Target, a Bacillus serine acetyltransferase: MSSRLNEIMKNDFARYSTNYNMKNFVSLFIKNKGFRYTYILRKCNFYFTNNKKIMFNIYRLILKRYQVKFGLEIPYETKIGDGIYIGHIGGIVVNGKSKIGKNVNILNGVLLGYEPRGKRKGCPTIGDKVWIGSHAVIVGNVAIGNNVVIAPNSFVNFDVPNNSVVFGNPAKVISNKNATESYVNNAIQ

Starting minibinder: SELEKLFEELEKAAEEFRSSDDKEEAFRKIMSVVDKIAKIAGDNEETIDRIPMLIMKYKVRRD

This is the structural model for those sequences.
């Protein structure tokens, strides 16, 4: 198949486990809801972008079923960099016009949402190496930089610089060059 | 072929998983067949794609 799709799958796998092979891949697929959803999402996006209508429709239906069953709304159109990690399942909503970088963790209850009005009309752009804690809300056309931790329950409707820890509602931003240390594990290159 | 016989065996193991009283044993049986497939096919991408489809078809989950 596509060598790029295989690279993406290996990079997503690497966020969860250290030794890529068929046996370990199948074991993770059976045991981990987040990885299984990511696999289905990547396949669905691949068949959509390559105009493989039959396989796209098969995977689109599978994805829809998983979205309902697990409470995950990350559309197949969403631009998502390698090494996505979905930590806990439930209550995740991502607007498909959002952009997500490499090595991003998304925990349960996260909202990447649309702002319909004003200077921040639009959806978020998330950088690389970003940890998004449970029930964090990021809305509007805002840019989240690289190496950023967004603490659980934070409300973010503003740009966040690189190397930051963000927490609270109203949210505060603290500079930290080691922000994602111990949070974003097994980061891929 | 030997590979197709192994896929028939995998499908049967996956089907039996759903009704098994011992999910750990049923899981090990599935992984035993996967190991045999891996030894023949290696990391062949077409073979890799077939396994998740069977797992999903029979709702084989340990989560």
């Amino acid at each position: 198949m596509s060598s790029r799709l295989n690279e993406i799958m290996k990079n997503d796998f690497a966020r969860y486990s250290t030794n890529y092979n068929m046996k370990n891949f199948v074991s993770l697929f059976i045991k981990n809801k987040g990885f299984r959803y990511t696999y289905i999402l990547r396949k669905c996006n691949f068949y959509f972008t390559n105009n493989k209508k039959i396989m796209f429709n098969i995977y689109r239906l599978i994805l829809k079923r998983y979205q309902v069953k697990f409470g995950l709304e990350i559309p197949y159109e969403t631009k998502i960099g390698d090494g996505i990690y979905i930590g806990h399942i439930g209550g995740i909503v991502v607007n498909g016009k959002s952009k997500i970088g490499k090595n991003v963790n998304i925990l349960n209850g996260v909202l990447l949402g649309y702002e319909p009005r004003g200077k921040r009309k639009g959806c978020p752009t998330i950088g690389d190496k970003v940890w998004i804690g449970s029930h964090a809300v990021i809305v509007g056309n805002v840019a989240i930089g690289n190496n950023v931790v967004i603490a659980p329950n934070s409300f973010v409707n503003f740009d966040v610089p690189n190397n930051s820890v963000v927490f609270g509602n109203p949210a505060k931003v603290i500079s930290n060059k080691n922000a994602t240390e111990s949070y974003v594990n097994n980061a891929i290159q | 072929s030997e590979l197709e016989k192994l896929f028939e065996e995998l499908e049967k193991a996956a089907e039996e998983f759903r009704s098994s009283d011992d999910k750990e044993e049923a899981f090990r049986k599935i992984m035993s067949v996967v190991d045999k497939i891996a030894k023949i096919a290696g990391d062949n991408e077409e073979t890799i794609d077939r396994i998740p489809m069977l797992i999903m078809k029979y709702k084989v989950r340990r989560d």

All structures and binding effects described here are computational predictions, not measurements.

## Candidate 1

What does M56S do in the binder's third helix?

Result: Predicted binding is far weaker, and the starting design stays. Met56 lies against the target's Phe29, Ile40 and Ile62, whereas the serine variant has no reliable pose. Small, polar serine probably cannot fill this hydrophobic patch.

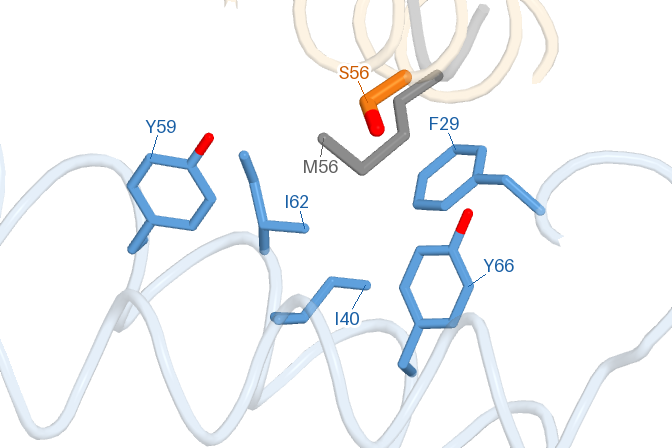
M56S, overlaid on the earlier pose, near target Phe29, Ile40 and Ile62 (old side chain gray, new orange, target residues blue). Only one of the repeated predictions is pictured each time, with dashes for its possible hydrogen bonds; the description keeps to bonds found in a majority of the models.

## Candidate 2

How does R62L affect the binder's tail?

Result: The modelled interface improves, making this the current lead. Like arginine, leucine touches the target's Ile30 and Lys31 and forms a backbone-to-backbone hydrogen bond with Ile30. Binder Asp63 gains a hydrogen bond to the target's Lys33 backbone. Removing a positive charge beside these lysines may help.

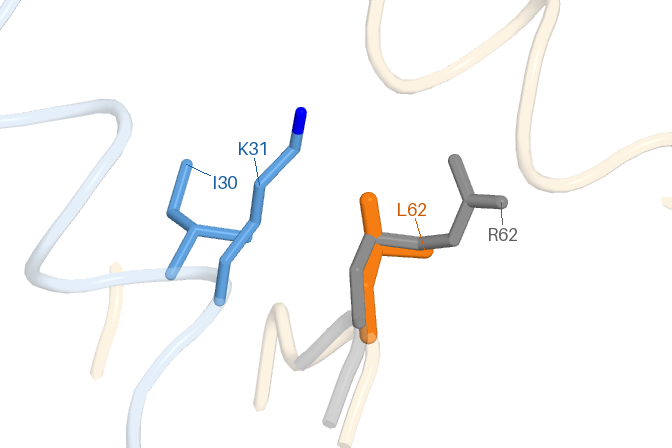
R62L beside target Ile30 and Lys31.

## Candidate 3

What about E45H, early in the third helix?

Result: Predicted binding is essentially unchanged, and the mutation is not kept. Glutamate touches and hydrogen-bonds to the target's Asn6, while histidine touches its Met1 instead. That bond appears dispensable.

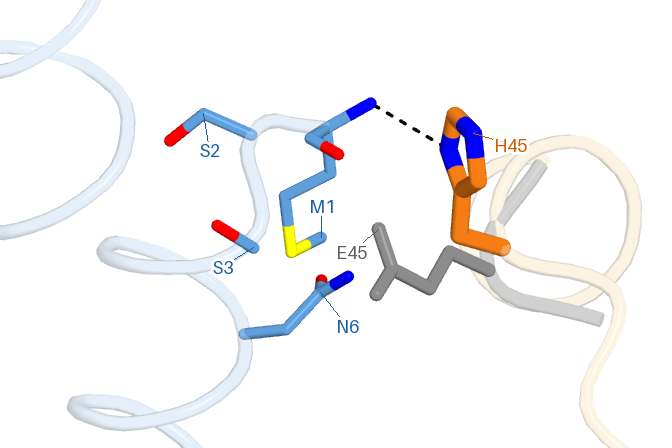
E45H near target Met1 and Asn6.

## Candidate 4

How does A41L/M53L/L62S, spanning the second helix, third helix and tail, fare?

Result: The modelled interface deteriorates sharply, so the current lead stands. Beforehand, Ala41 grazes the target's Met22, Met53 touches its Tyr59, and Leu62 its Ile30 and Lys31. Afterwards no dependable pose emerges, and no single mutation can be blamed.

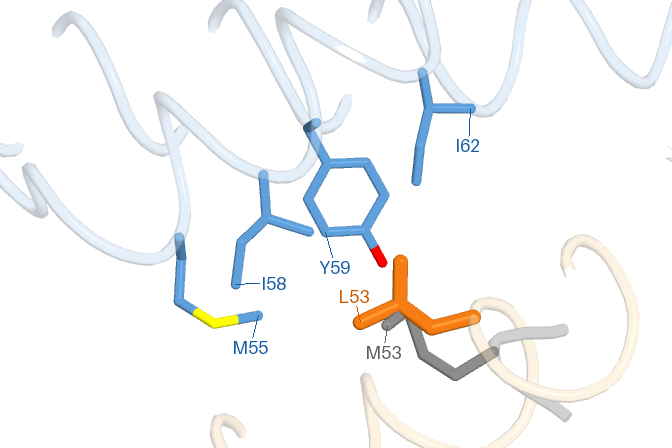
M53L near target Tyr59 and Ile62.

## Candidate 5

What follows from A38Q/I48Y, in the second and third helices?

Result: Predicted binding is stronger, and this becomes the current lead. Both original residues touch only Met22 on the target. Gln38 adds the target's Asn21 and a hydrogen bond to its Lys23 backbone. Tyr48 spreads across target Tyr20, Asn21, Met22 and Phe25, hydrogen-bonding to the Met22 backbone and, through its own backbone, to Tyr39. Either longer side chain could explain the gain.

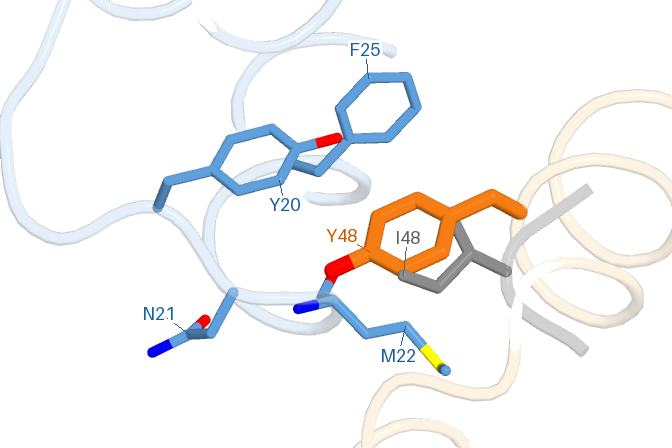
I48Y with target Tyr20, Asn21, Met22 and Phe25.

## Candidate 6

What does F27D/M31Q do in the second helix?

Result: The pair is predicted to be severely damaging and is dropped. Phe27 rests on the target's Ser27, Ile30 and Lys31, and Met31 on its Lys23, Val26 and Ser27. The variant has no trustworthy pose, plausibly because polar groups suit Val26 and Ile30 poorly.

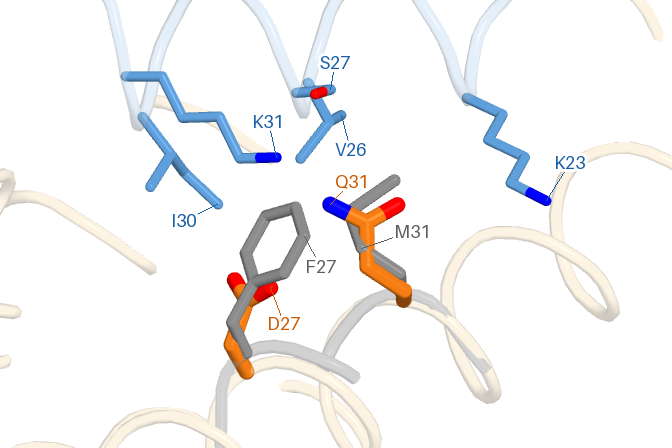
F27D/M31Q near target Val26, Ser27 and Ile30.

## Candidate 7

How does G42M/L62V, in a connecting loop and the tail, compare?

Result: Predicted binding is weaker, and neither mutation is kept. Gly42 brushes the target's Met22, while methionine finds no lasting partner. Val62 retains leucine's contacts, but binder Asp63 loses its contact with target Lys31 and its bond to the Lys33 backbone. A shifted tail or lost glycine flexibility could be responsible.

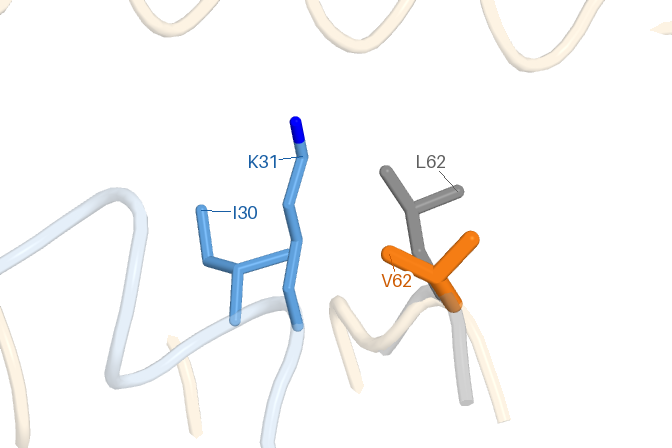
L62V beside target Ile30 and Lys31.

## Candidate 8

What happens with I51F/P52N/I55S, along the third helix?

Result: Predicted binding is much weaker, and the current lead remains. Phe51 trades the target's Met22 for Phe29 and Ile30, keeping Val26. Asn52 leaves target Phe29, retains Tyr39 and hydrogen-bonds to Tyr59, while Ser55 keeps Phe29 but loses Ile30. Polar residues on this greasy surface may be costly, though the bulkier phenylalanine could also contribute.

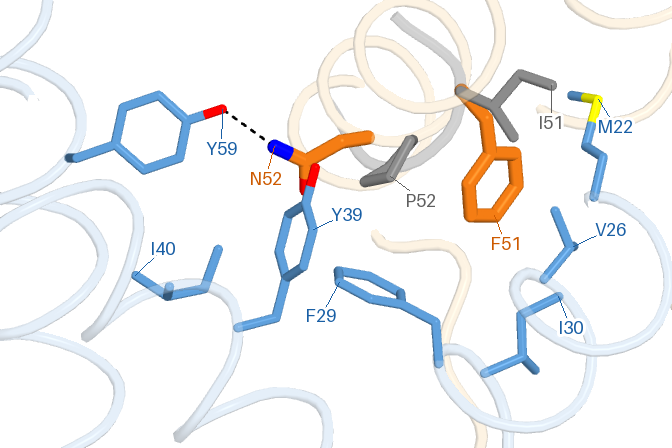
I51F and P52N near target Val26, Phe29, Tyr39 and Tyr59.

## Candidate 9

What is the effect of D35E/P52L, in the second and third helices?

Result: The pair is predicted to be tolerated, without displacing the current lead. Glu35 preserves aspartate's salt bridge to the target's Lys23. Leu52 adds target Phe25 and Val26 to proline's partners, Phe29 and Tyr39. Losses at binder Tyr48 and Met53 may offset this.

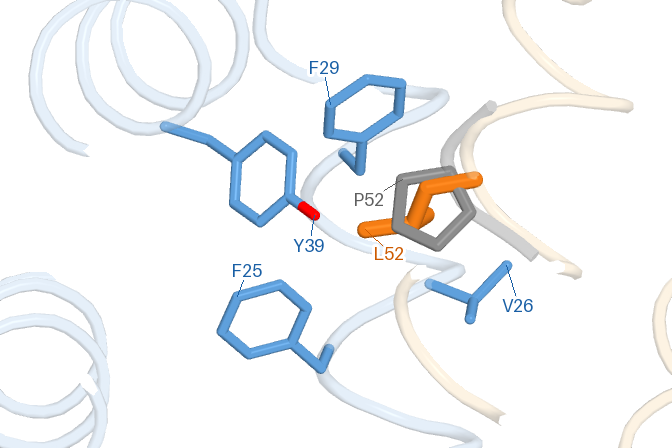
P52L with target Phe25, Val26, Phe29 and Tyr39.

## Candidate 10

And K5R/P52L, which includes a first-helix mutation?

Result: Predicted binding holds level, so neither is adopted. Neither Lys5 nor Arg5 steadily touches the target. Leu52 again reaches the target's Phe25 and Val26, while binder Tyr48 loses target Tyr20 and Asn21. Extra contacts need not mean a better interface.

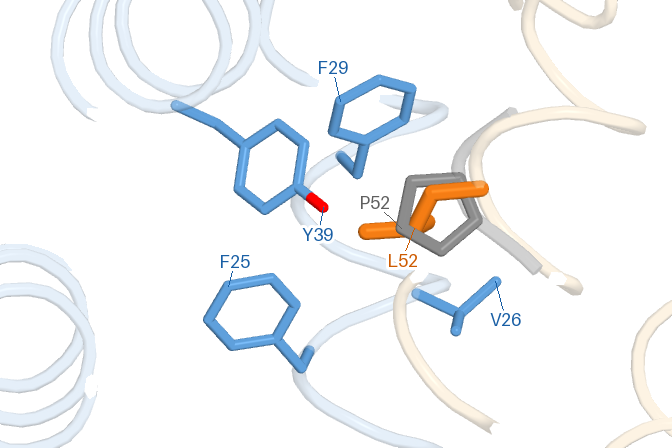
P52L among target Phe25, Val26, Phe29 and Tyr39.

## Candidate 11

How does T47V/Y48I/P52V, all in the third helix, perform?

Result: The combination is predicted to be advantageous and becomes the current lead. Val47 keeps threonine's contact with the target's Met22, and Val52 keeps proline's with Phe29 and Tyr39. The restored Ile48 gives up tyrosine's hydrogen bonds, touching only target Met22 and Phe25. Binder Ile37 and Asp43 newly reach target Met22 and Asn21, respectively. A greasier, more regular helix may fit better, but no mutation is tested alone.

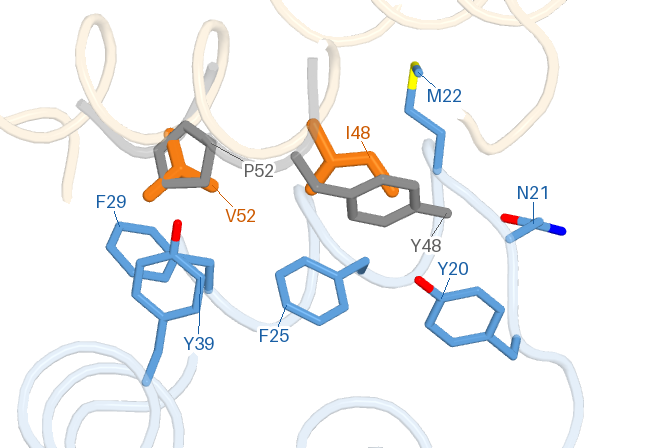
Y48I and P52V with target Met22, Phe25, Phe29 and Tyr39.

## Candidate 12

What does I51V change in the same helix?

Result: Predicted binding stays about the same, and Ile51 is retained. The shorter valine loses the target's Met22 but keeps Val26, perhaps at little cost because other binder residues surround Met22.

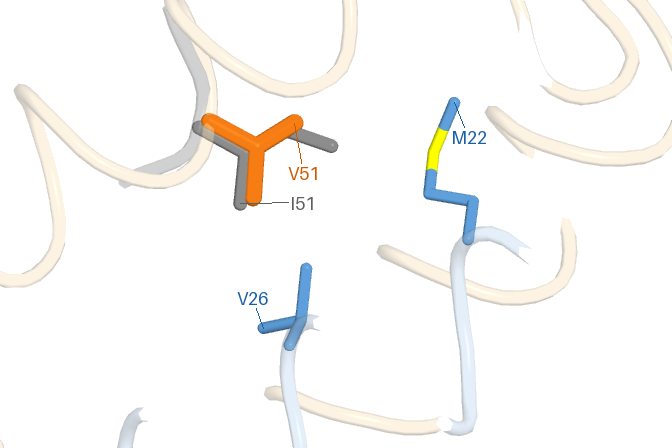
I51V near target Met22 and Val26.

## Candidate 13

What comes of E45K/R61Y, in the third helix and tail?

Result: The modelled interface is comparable, leaving the current lead in place. Lys45 touches the target's Asn6, as glutamate does. Tyr61 still contacts target Arg36 and removes a positive charge near Arg36 and Lys69. The contacts do not explain why this brings no gain.

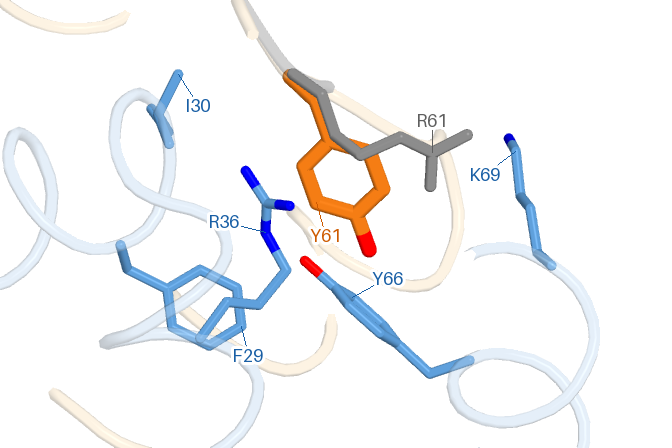
R61Y near target Arg36 and Lys69.

## Candidate 14

How does V52L/R61S/D63N, also in the third helix and tail, fare?

Result: The trio is predicted to be tolerated but is not carried forward. Leu52 adds the target's Phe25 and Val26. Ser61 only skims target Arg36, and Asn63 loses aspartate's salt bridge to Arg36 and bond to the Lys33 backbone. These tail contacts may be minor, or offset by better packing and less repulsion.

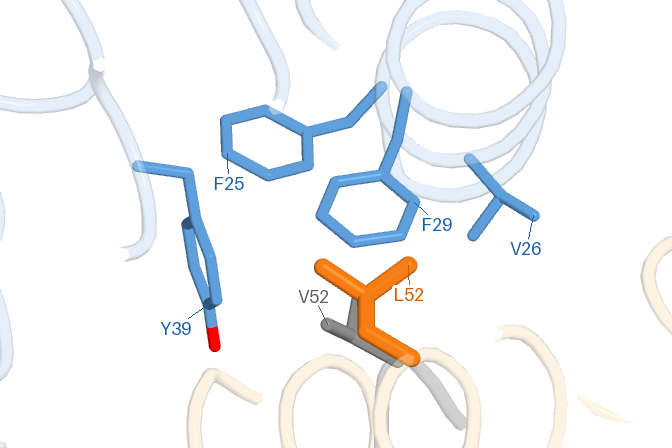
V52L with target Phe25, Val26, Phe29 and Tyr39.

## Candidate 15

What about V60I, in the tail?

Result: Predicted binding is effectively unchanged, so Val60 stays. Both side chains lean on the target's Ile30, and the extra carbon finds no new partner.

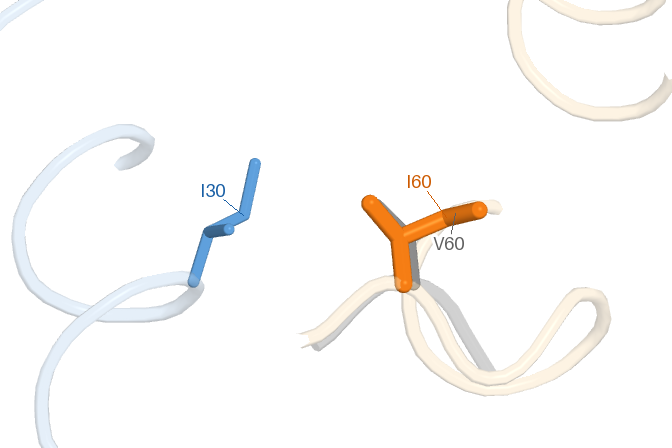
V60I beside target Ile30.

## Candidate 16

What does F27V/V52A do in the second and third helices?

Result: The pair is predicted to be neutral and is not adopted. Val27 loses the target's Lys31 but keeps Ile30, while Ala52 still touches its Phe29 and Tyr39. Smaller nonpolar side chains apparently suffice at both positions.

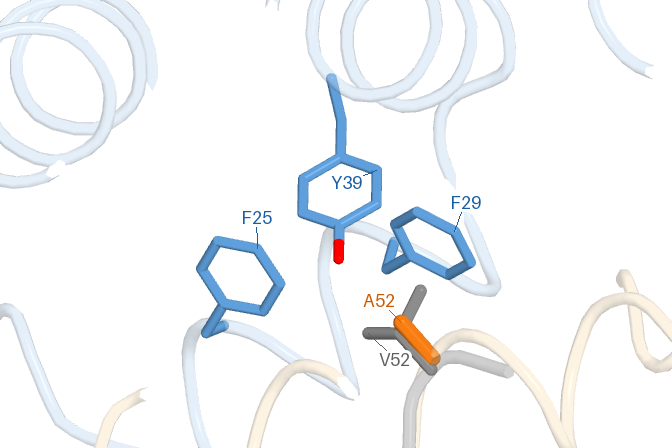
V52A near target Phe25, Phe29 and Tyr39.

## What the predictions favor

Candidate 11 is the best design overall, carrying A38Q/T47V/P52V/R62L, with far stronger predicted binding than the start.

Final sequence: SELEKLFEELEKAAEEFRSSDDKEEAFRKIMSVVDKIQKIAGDNEEVIDRIVMLIMKYKVRLD

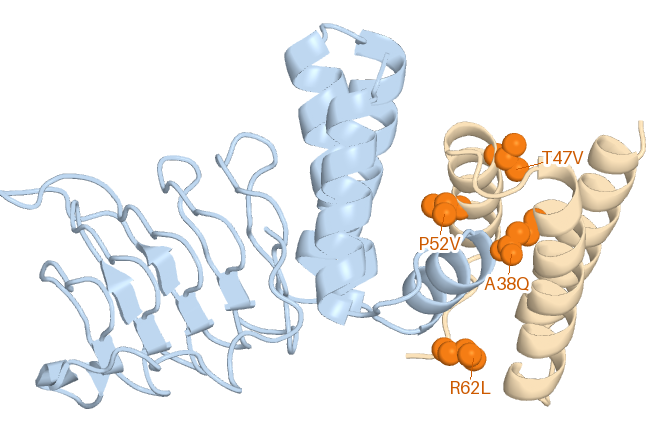
The final complex, with the target pale blue, the binder pale orange and side chains that differ from the start as orange spheres.

The predictions favor nonpolar coverage of the target's Met22, Phe25, Val26, Phe29, Ile30, Ile40 and Ile62. The binder supplies this through Phe27, Met31 and Val34 in its second helix and Val47, Ile48, Ile51, Val52, Ile55 and Met56 in its third. Positions 27, 51 and 52 accept smaller hydrophobic residues, and Met56 has the clearest individual support.

At the edges, the favored design uses Gln38 to hydrogen-bond to the target's backbone, Asp49 to pair with target Lys43, and leucine rather than arginine at position 62, beside target Ile30 and Lys31. Binder positions 45 and 61 appear permissive.

The predictions argue against polar replacements along the hydrophobic face. Serine at binder position 56 is strongly disfavored alone, as are the tested combinations placing polar residues at 27 and 31, or at 52 and 55.